# Reshaping a nanobody against a DUF1877 family protein

The target was a DUF1877 family protein: MATLMDLVAGETRDIVLAVSVDDVAGLSDPGRFVAHLPLGAGLDPTWLDLFSEACRIVTGSMEPPDFLDARRELDGGADLGERTIERVDRVWVEAVARVSDREVDRVAGRWIDLLDDEFGELPREEKPWIRELAGDLVTFARSARSAPDVLFAWSI

The starting nanobody (numbered sequentially, not by an antibody scheme): QVQLQESGGGLVQAGGSLRLSCAASGRTDSLVYMGWFRQAPGKEREFVAAVSGSSGSTYYADSVKGRFTISRDNAKNTVFLQMNSLKPEDTAVYYCAGRTSYGFVSSAETYDYWGKGTQVTVSS

This is the structural model for those sequences.
């Protein structure tokens, strides 16, 4: 069973509505949302905890916290249907945004090492997209600085 | 919606070359990856190659590495598969595929859009 995961930066209500009606293609519309990172099937939130750890190791900072600790429930509950929607703490977003261009490749390499340790060695041919995703996570966080909110939508 | 249309299949002798094209239309800016899978009679669909929409990074199955080259033309939303040194074992229906999310590029079940396929037949 593949986990669906999305990071979206924009207006809280607009994101919640789009996720609630399963408008996945609309999440990528730059006229509606500041940024979107479709994390897709085959990943789970633990990947982002390990990414957070890779950032701390490479930068020598205490931030970002683990992604698990950076997620907060929305006021009024926004768990509609099969998807859970959570707010991403600004501390996490800002810390990832501060990863420098010189550091991104080292973060990606460390992230891959942590993933190999946690889940067993990943196939060699799959590692380049993980490096690419590391860069896109940093780019997403930088774009998200200007957004009113950052939400994480996911399902089992 | 994205629609994918393959072309360029045909009959070729072993050792020959063939170039497949896949034209994408619709909301093509939602595609994170485009790629090629193939299916021989009686076998499961297998990964051939993929290219990232953003970085241009390429991915190949071990069985085709060094012989096949995937590339894309951003202006035309078209992906190509240059197939050199073709072997009878390369005979299959070749499918263009596209996906809207990150994930394991060799897993067919993660691709959201599929073309109808184009036959490639390599004779001895």
């Amino acid at each position: 069973m593949a986990t669906l995961m999305d990071l979206v930066a924009g207006e809280t209500r607009d994101i919640v509505l789009a996720v609630s009606v399963d408008d996945v293609a609309g999440l990528s519309d730059p006229g509606r949302f500041v940024a979107h990172l479709p994390l897709g099937a085959g990943l789970d939130p633990t990947w982002l905890d390990l990414f957070s750890e890779a950032c701390r190791i490479v930068t020598g900072s205490m931030e970002p916290p683990d992604f698990l600790d950076a997620r907060r429930e929305l006021d009024g509950g926004a768990d509609l249907g099969e998807r859970t929607i959570e707010r991403v703490d600004r501390v996490w977003v800002e810390a990832v945004a501060r990863v420098s261009d010189r550091e991104v490749d080292r973060v990606a390499g460390r992230w891959i090492d942590l993933l190999d340790d946690e889940f067993g060695e990943l196939p060699r041919e799959e590692k380049p997209w993980i490096r690419e995703l590391a860069g896109d996570l940093v780019t997403f966080a930088r774009s998200a600085r200007s957004a009113p909110d950052v939400l994480f939508a996911w399902s089992i | 919606q994205v629609q994918l249309q393959e072309s360029g299949g045909g009959l070729v002798q072993a050792g020959g070359s063939l170039r497949l094209s896949c034209a994408a239309s619709g909301r093509t800016d939602s595609l994170v990856y485009m790629g090629w899978f193939r299916q021989a009679p009686g076998k499961e669909r297998e990964f051939v190659a993929a290219v990232s929409g953003s970085s241009g990074s390429t991915y190949y199955a071990d069985s085709v590495k060094g012989r096949f080259t995937i590339s894309r033309d951003n202006a035309k939303n078209t992906v190509f598969l240059q197939m050199n040194s073709l072997k009878p074992e390369d005979t299959a229906v070749y499918y263009c595929a596209g996906r809207t999310s990150y994930g394991f590029v060799s897993s067919a079940e993660t691709y959201d859009y599929w073309g109808k396929g184009t036959q490639v037949t390599v004779s001895s």

All structures and outcomes described here were predicted by computer, and none was measured.

## Candidate 1

Y33->K, S101->D, Y102->V and F104->H were together predicted to be severely harmful, leaving no reliable binding pose. In the binder's CDR3 loop, Y102 had lain against target L37, W129 and L133, and F104 against target W47, L122 and W129. A small valine and a more polar histidine probably suited this greasy surface poorly.

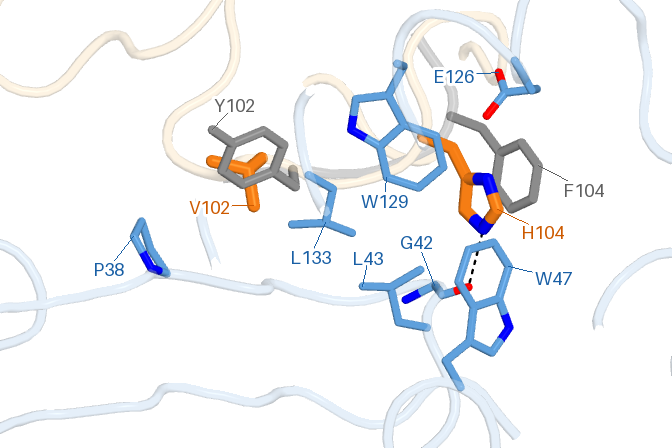
Binder Y102->V and F104->H near target W47, W129 and L133, with old side chains gray, new ones orange and target residues blue. Here and below, any dashes link polar atoms that lie close in one sampled model; the text follows the consensus of the predictions, so the two can differ.

## Candidate 2

The set Y33->D, Y59->N, Y102->M and S106->G was predicted to be very harmful. No credible complex formed. Binder Y33 had hydrogen-bonded to target E132, which an aspartate might repel. Methionine could not reproduce the bond from the hydroxyl of binder Y102 to target D136, and asparagine offered less surface for target P128 and W129.

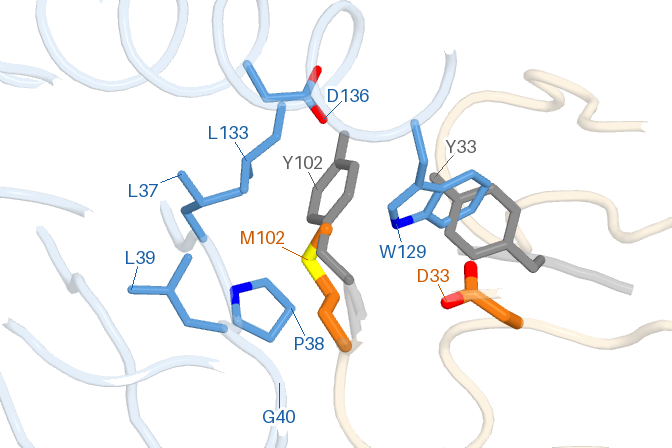
Binder Y102->M and Y33->D with target L37, W129 and D136.

## Candidate 3

Pairing Y102->S with S106->A was predicted to be strongly harmful. The binder lost the ring that covered target L37, W129 and L133, along with the serine hydroxyl that bonded to target E126. Either loss could explain why it no longer docked convincingly.

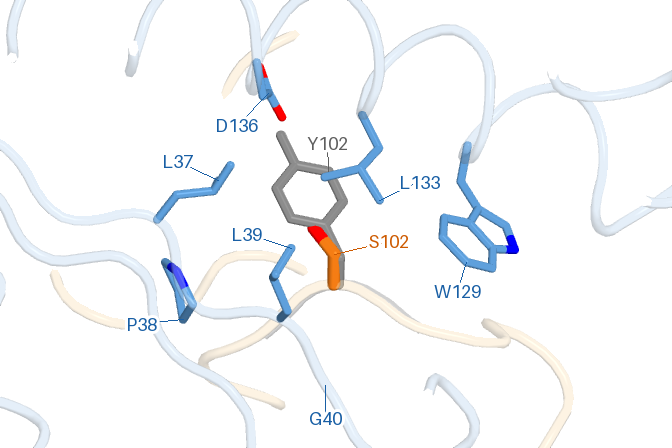
Binder Y102->S beside target L37, W129, L133 and D136.

## Candidate 4

Y33->L with S101->A was predicted to be highly harmful. Binder Y33 had bonded to target E132, while binder S101 rested on target P38. Both replacements removed a hydroxyl, which may have mattered, but no dependable pose remained to show how.

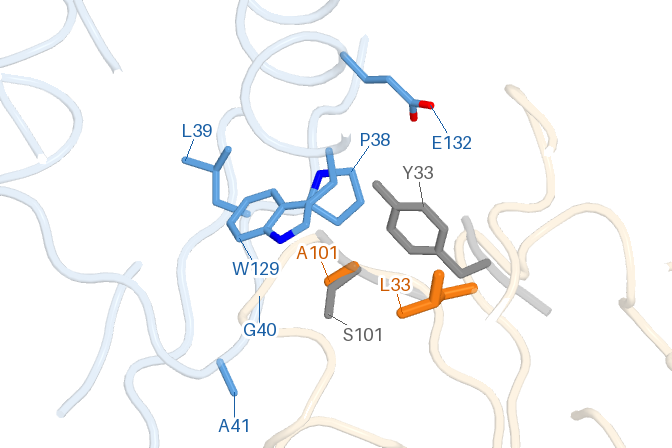
Binder S101->A and Y33->L near target P38, W129 and E132.

## Candidate 5

The replacements Y33->K and S55->K were predicted to be harmful. Both original residues had hydrogen-bonded to target E132. Lysine looks like a natural partner for glutamate, yet the pose became uncertain, suggesting that well-placed hydroxyls served better here than long, flexible, positive side chains.

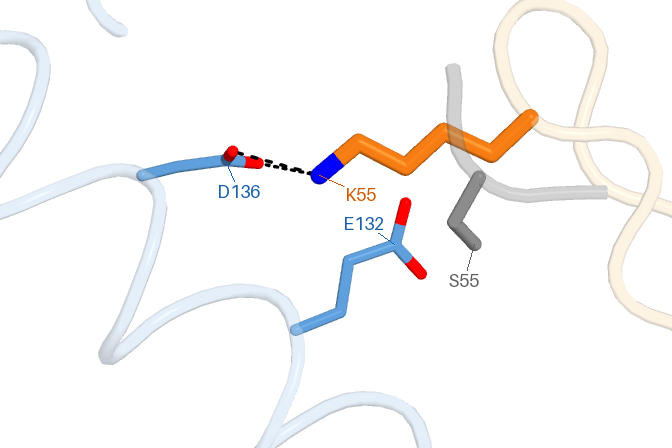
Binder S55->K beside target E132 and D136.

## Candidate 6

G103->F and S106->L were predicted to be severely harmful, and the binder found no settled position. Its G103 backbone had bonded to target W129, and its S106 to target E126. Bulky side chains may have crowded a stretch of loop that needed to lie close to the target.

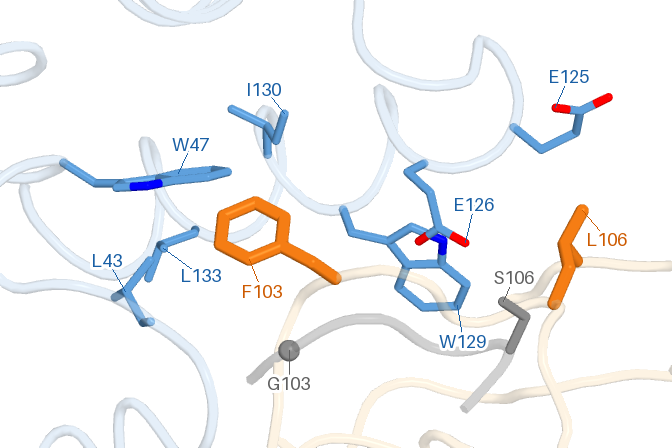
Binder G103->F and S106->L among target W47, E126 and W129.

## Candidate 7

On its own, F104->G was predicted to be harmless, with no real gain, and was not kept. Phenylalanine had nestled against target W47, L122, E126 and W129, whereas glycine only grazed E126 and W129.

Binder Y59 and G103 lost their hydrogen bonds to target W129, but binder S54 gained one to target D136, and binder Y102 took over from S101 against target P38. These shifts may have compensated. A residue can look deeply engaged and still be dispensable.

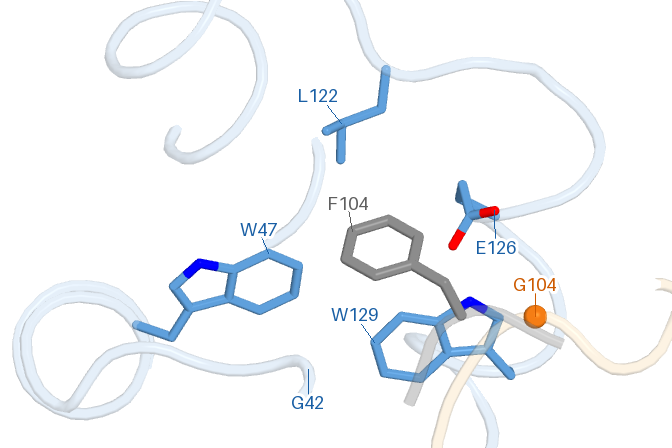
Binder F104->G with target W47, L122, E126 and W129.

## Candidate 8

Combining Y33->F with F104->I was predicted to be harmful, and gave no trustworthy pose. The first replacement removed the hydroxyl that bonded to target E132, and the second put a branched side chain where a flat ring had met target W47 and W129. Since glycine had been tolerated there, losing that ring seemed an incomplete explanation.

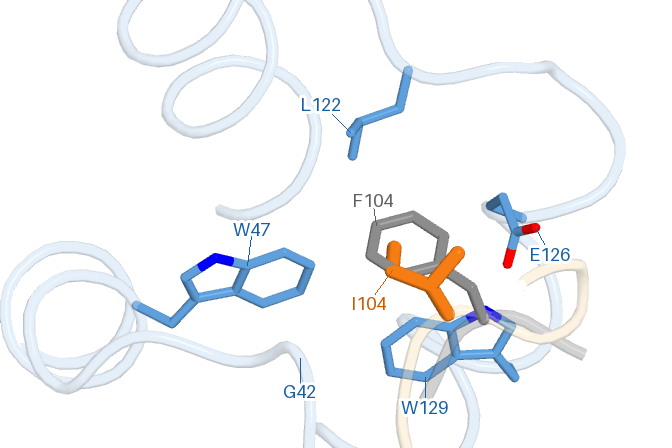
Binder F104->I near target W47, L122 and W129.

## Candidate 9

S101->M alone was predicted to be harmful. The serine had sat against target P38, and with methionine the binder could not be placed reliably. This position beside binder Y102 may need a side chain that is both small and polar.

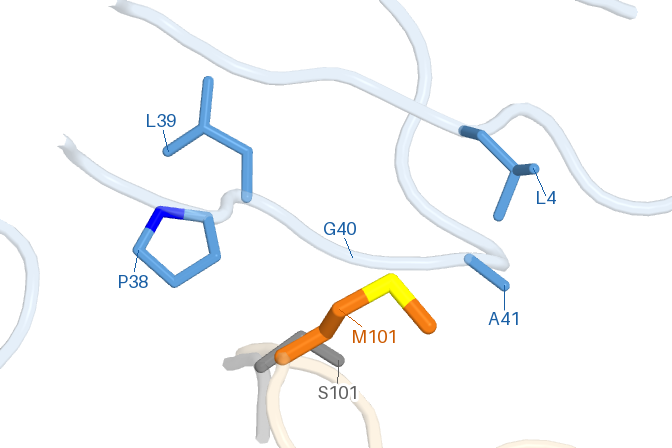
Binder S101->M beside target P38, L39 and G40.

## Candidate 10

V32->Y was predicted to be helpful, and this candidate became the working design. In the binder's CDR1 loop, valine had hardly reached target P38, but tyrosine settled against it. Aromatic rings pack well on proline, which plausibly accounted for the gain.

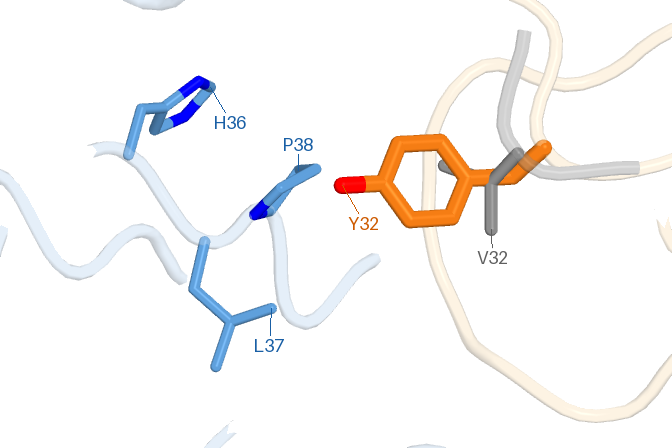
Binder V32->Y next to target H36, L37 and P38.

## Candidate 11

Adding G103->P and S106->E to the working design was predicted to be very harmful. No convincing complex emerged. Proline restricts the backbone and lacks an amide hydrogen, so it may have disrupted the bond from binder G103 to target W129. Glutamate brought a like charge to the position that had bonded to target E126.

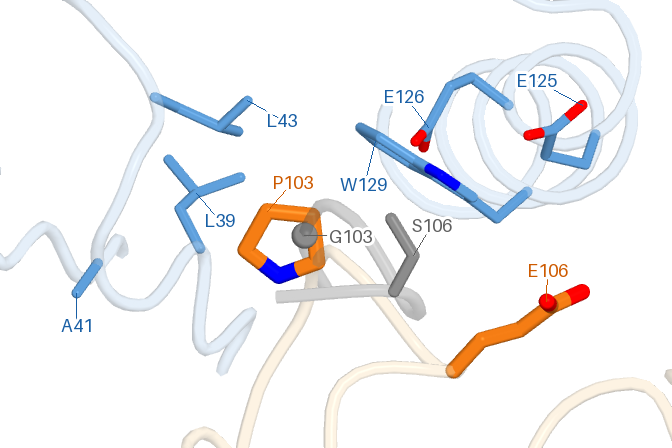
Binder G103->P and S106->E near target E125, E126 and W129.

## Candidate 12

Together, S52->G, S57->R, F104->G and V105->A were predicted to be strongly harmful, with the pose left unresolved. In the working design, binder S57 bonded to target E132, binder S52 brushed it, and binder V105 leaned on target W129. F104->G had been harmless alone, which pointed toward the other replacements or their combination with it.

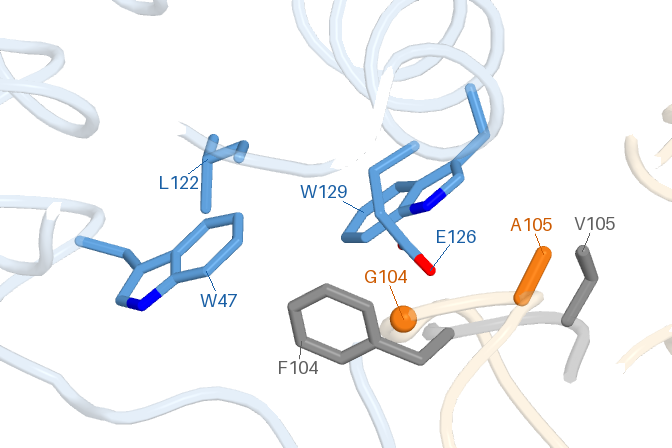
Binder F104->G and V105->A with target W47, E126 and W129.

## Candidate 13

Y32->N was predicted to be harmless but no improvement, so tyrosine stayed. Asparagine made no lasting contact with the target. Binder Y102 gained packing on target P38 and L39 while losing it on E132, and binder S57 lost its bond to that glutamate. The rearrangement may have made up for the missing ring.

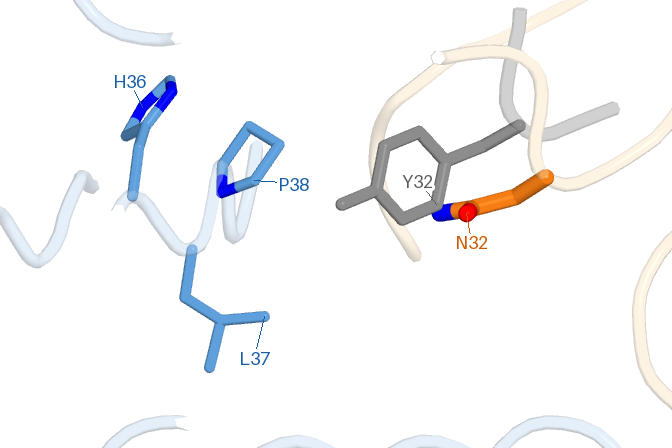
Binder Y32->N next to target H36, L37 and P38.

## Candidate 14

The combination S55->I, S101->W, Y102->K and F104->K was predicted to be severely harmful, and no dependable pose survived. Lysines replaced the rings that had lain on target W129 and its hydrophobic neighbors, where burying charge was probably costly. Isoleucine also gave up a hydrogen bond to target E132, and tryptophan may have crowded target P38.

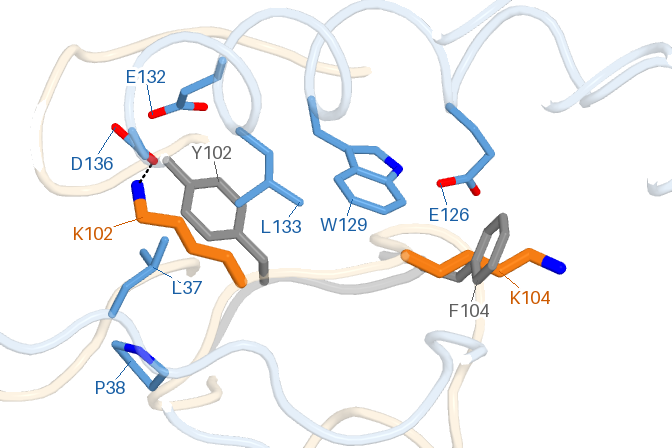
Binder Y102->K and F104->K among target L37, W129 and L133.

## Candidate 15

S52->A, Y59->W, S101->T and Y102->V were predicted to be highly harmful as a group. Docking became uncertain. Valine could neither match the reach of binder Y102 nor bond to target D136, making it a likely contributor, although tryptophan might also have upset the fit of binder position 59 against target P128 and W129.

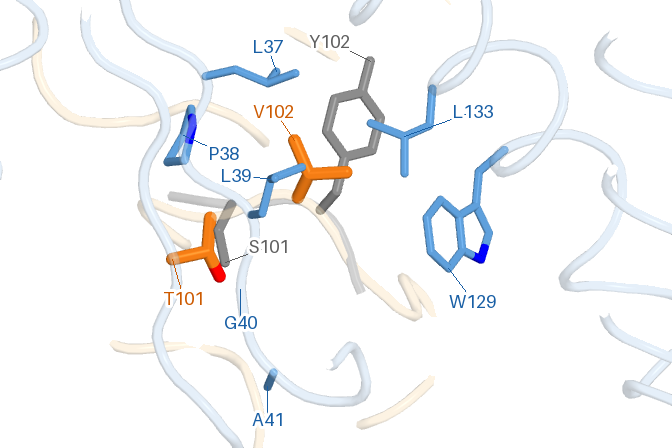
Binder Y102->V and S101->T near target P38, W129 and L133.

## Candidate 16

S30->T and T110->S were predicted to be helpful, and both entered the working design. Binder position 30, previously without a stable contact, now brushed target S28, while binder position 110 skimmed target A41 as before. Binder F104 lost its packing on target L122. These contacts did not explain the improvement.

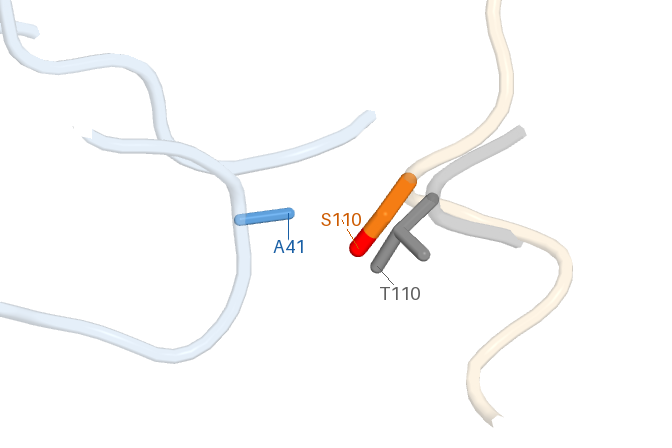
Binder T110->S beside target A41.

## Candidate 17

Introducing S55->E, S57->W, Y102->K and F104->R was predicted to be very harmful, leaving no credible pose. Both serines had bonded to target E132, which glutamate could repel and tryptophan could crowd. The CDR3 rings again gave way to positive charges, probably a poor match for target W47, W129 and L133 despite the acidic residues nearby.

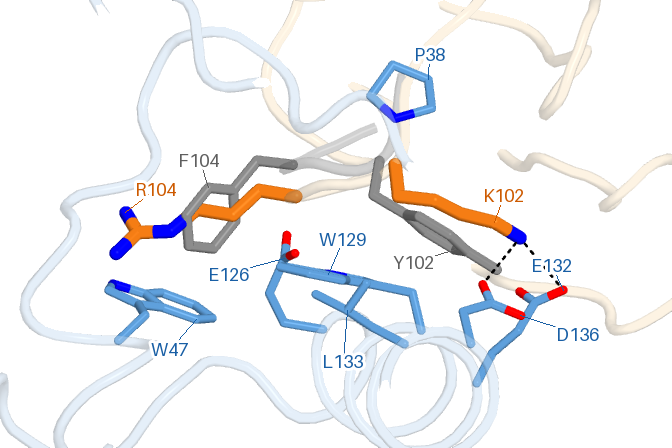
Binder Y102->K and F104->R with target W47, W129 and D136.

## Candidate 18

Y33->F, R99->M, T100->N and A108->T were jointly predicted to be helpful, and all were carried forward. Binder F33 lay on target W129, as Y33 had by this stage. Binder position 100 still only grazed target P38, and binder positions 99 and 108 still made no lasting contact.

The gains appeared elsewhere: binder S54 bonded to target E132, and binder S101 packed against target L39 and bonded to the backbone of target G40. The loops may have settled differently, but no single replacement could be credited.

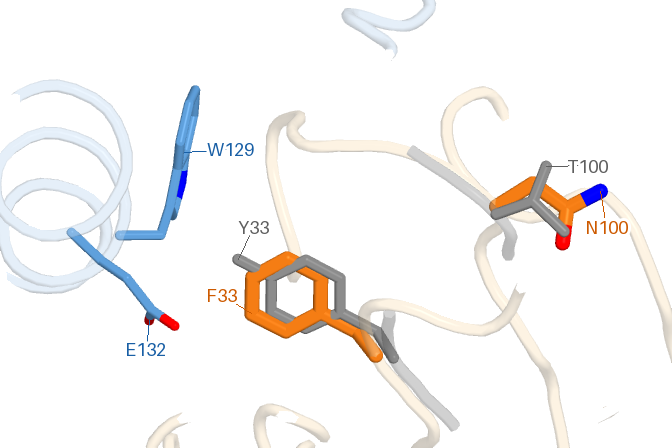
Binder Y33->F and T100->N with target W129 and E132.

## The final design

The best design overall was candidate 18: QVQLQESGGGLVQAGGSLRLSCAASGRTDTLYFMGWFRQAPGKEREFVAAVSGSSGSTYYADSVKGRFTISRDNAKNTVFLQMNSLKPEDTAVYYCAGMNSYGFVSSTESYDYWGKGTQVTVSS

It carried S30->T, V32->Y, Y33->F, R99->M, T100->N, A108->T and T110->S. It was predicted to be far better than the starting nanobody, with a confidently modelled interface.

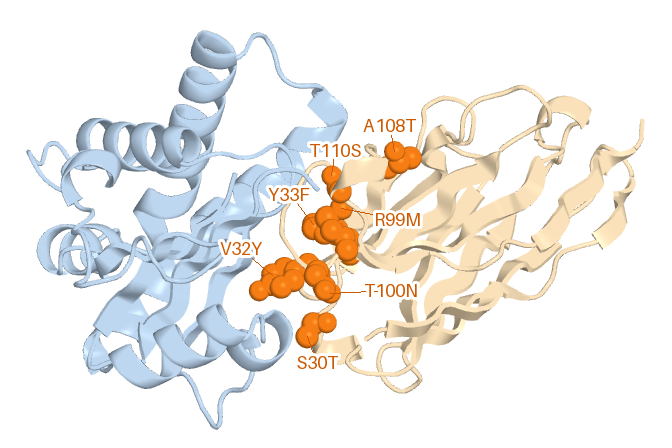
The final complex, with the target pale blue, the binder pale orange and side chains that differ from the start as orange spheres.

## What this target wants from a binder

The predictions favored keeping the center of CDR3 intact. Binder Y102 covered target L37, W129 and L133 and hydrogen-bonded to D136. Every candidate that replaced it fared far worse, although it was never changed alone. Around it, the favored binder had a small, polar S101 against target P38 to G40, G103 bonded to target W129, and V105 and S106 bonded to target E126. The ring of binder F104 could be spared.

In CDR2, the favored design offered the hydroxyls of S52, S54 and S55 to target E132, and the ring of Y59 to target P128 and W129. Improvements came from around this core, including a helpful but nonessential binder Y32 on target P38. The predictions disfavored combinations that put charges in place of the CDR3 rings, or charge or bulk at the binder's small residues facing target P38, E126 and E132.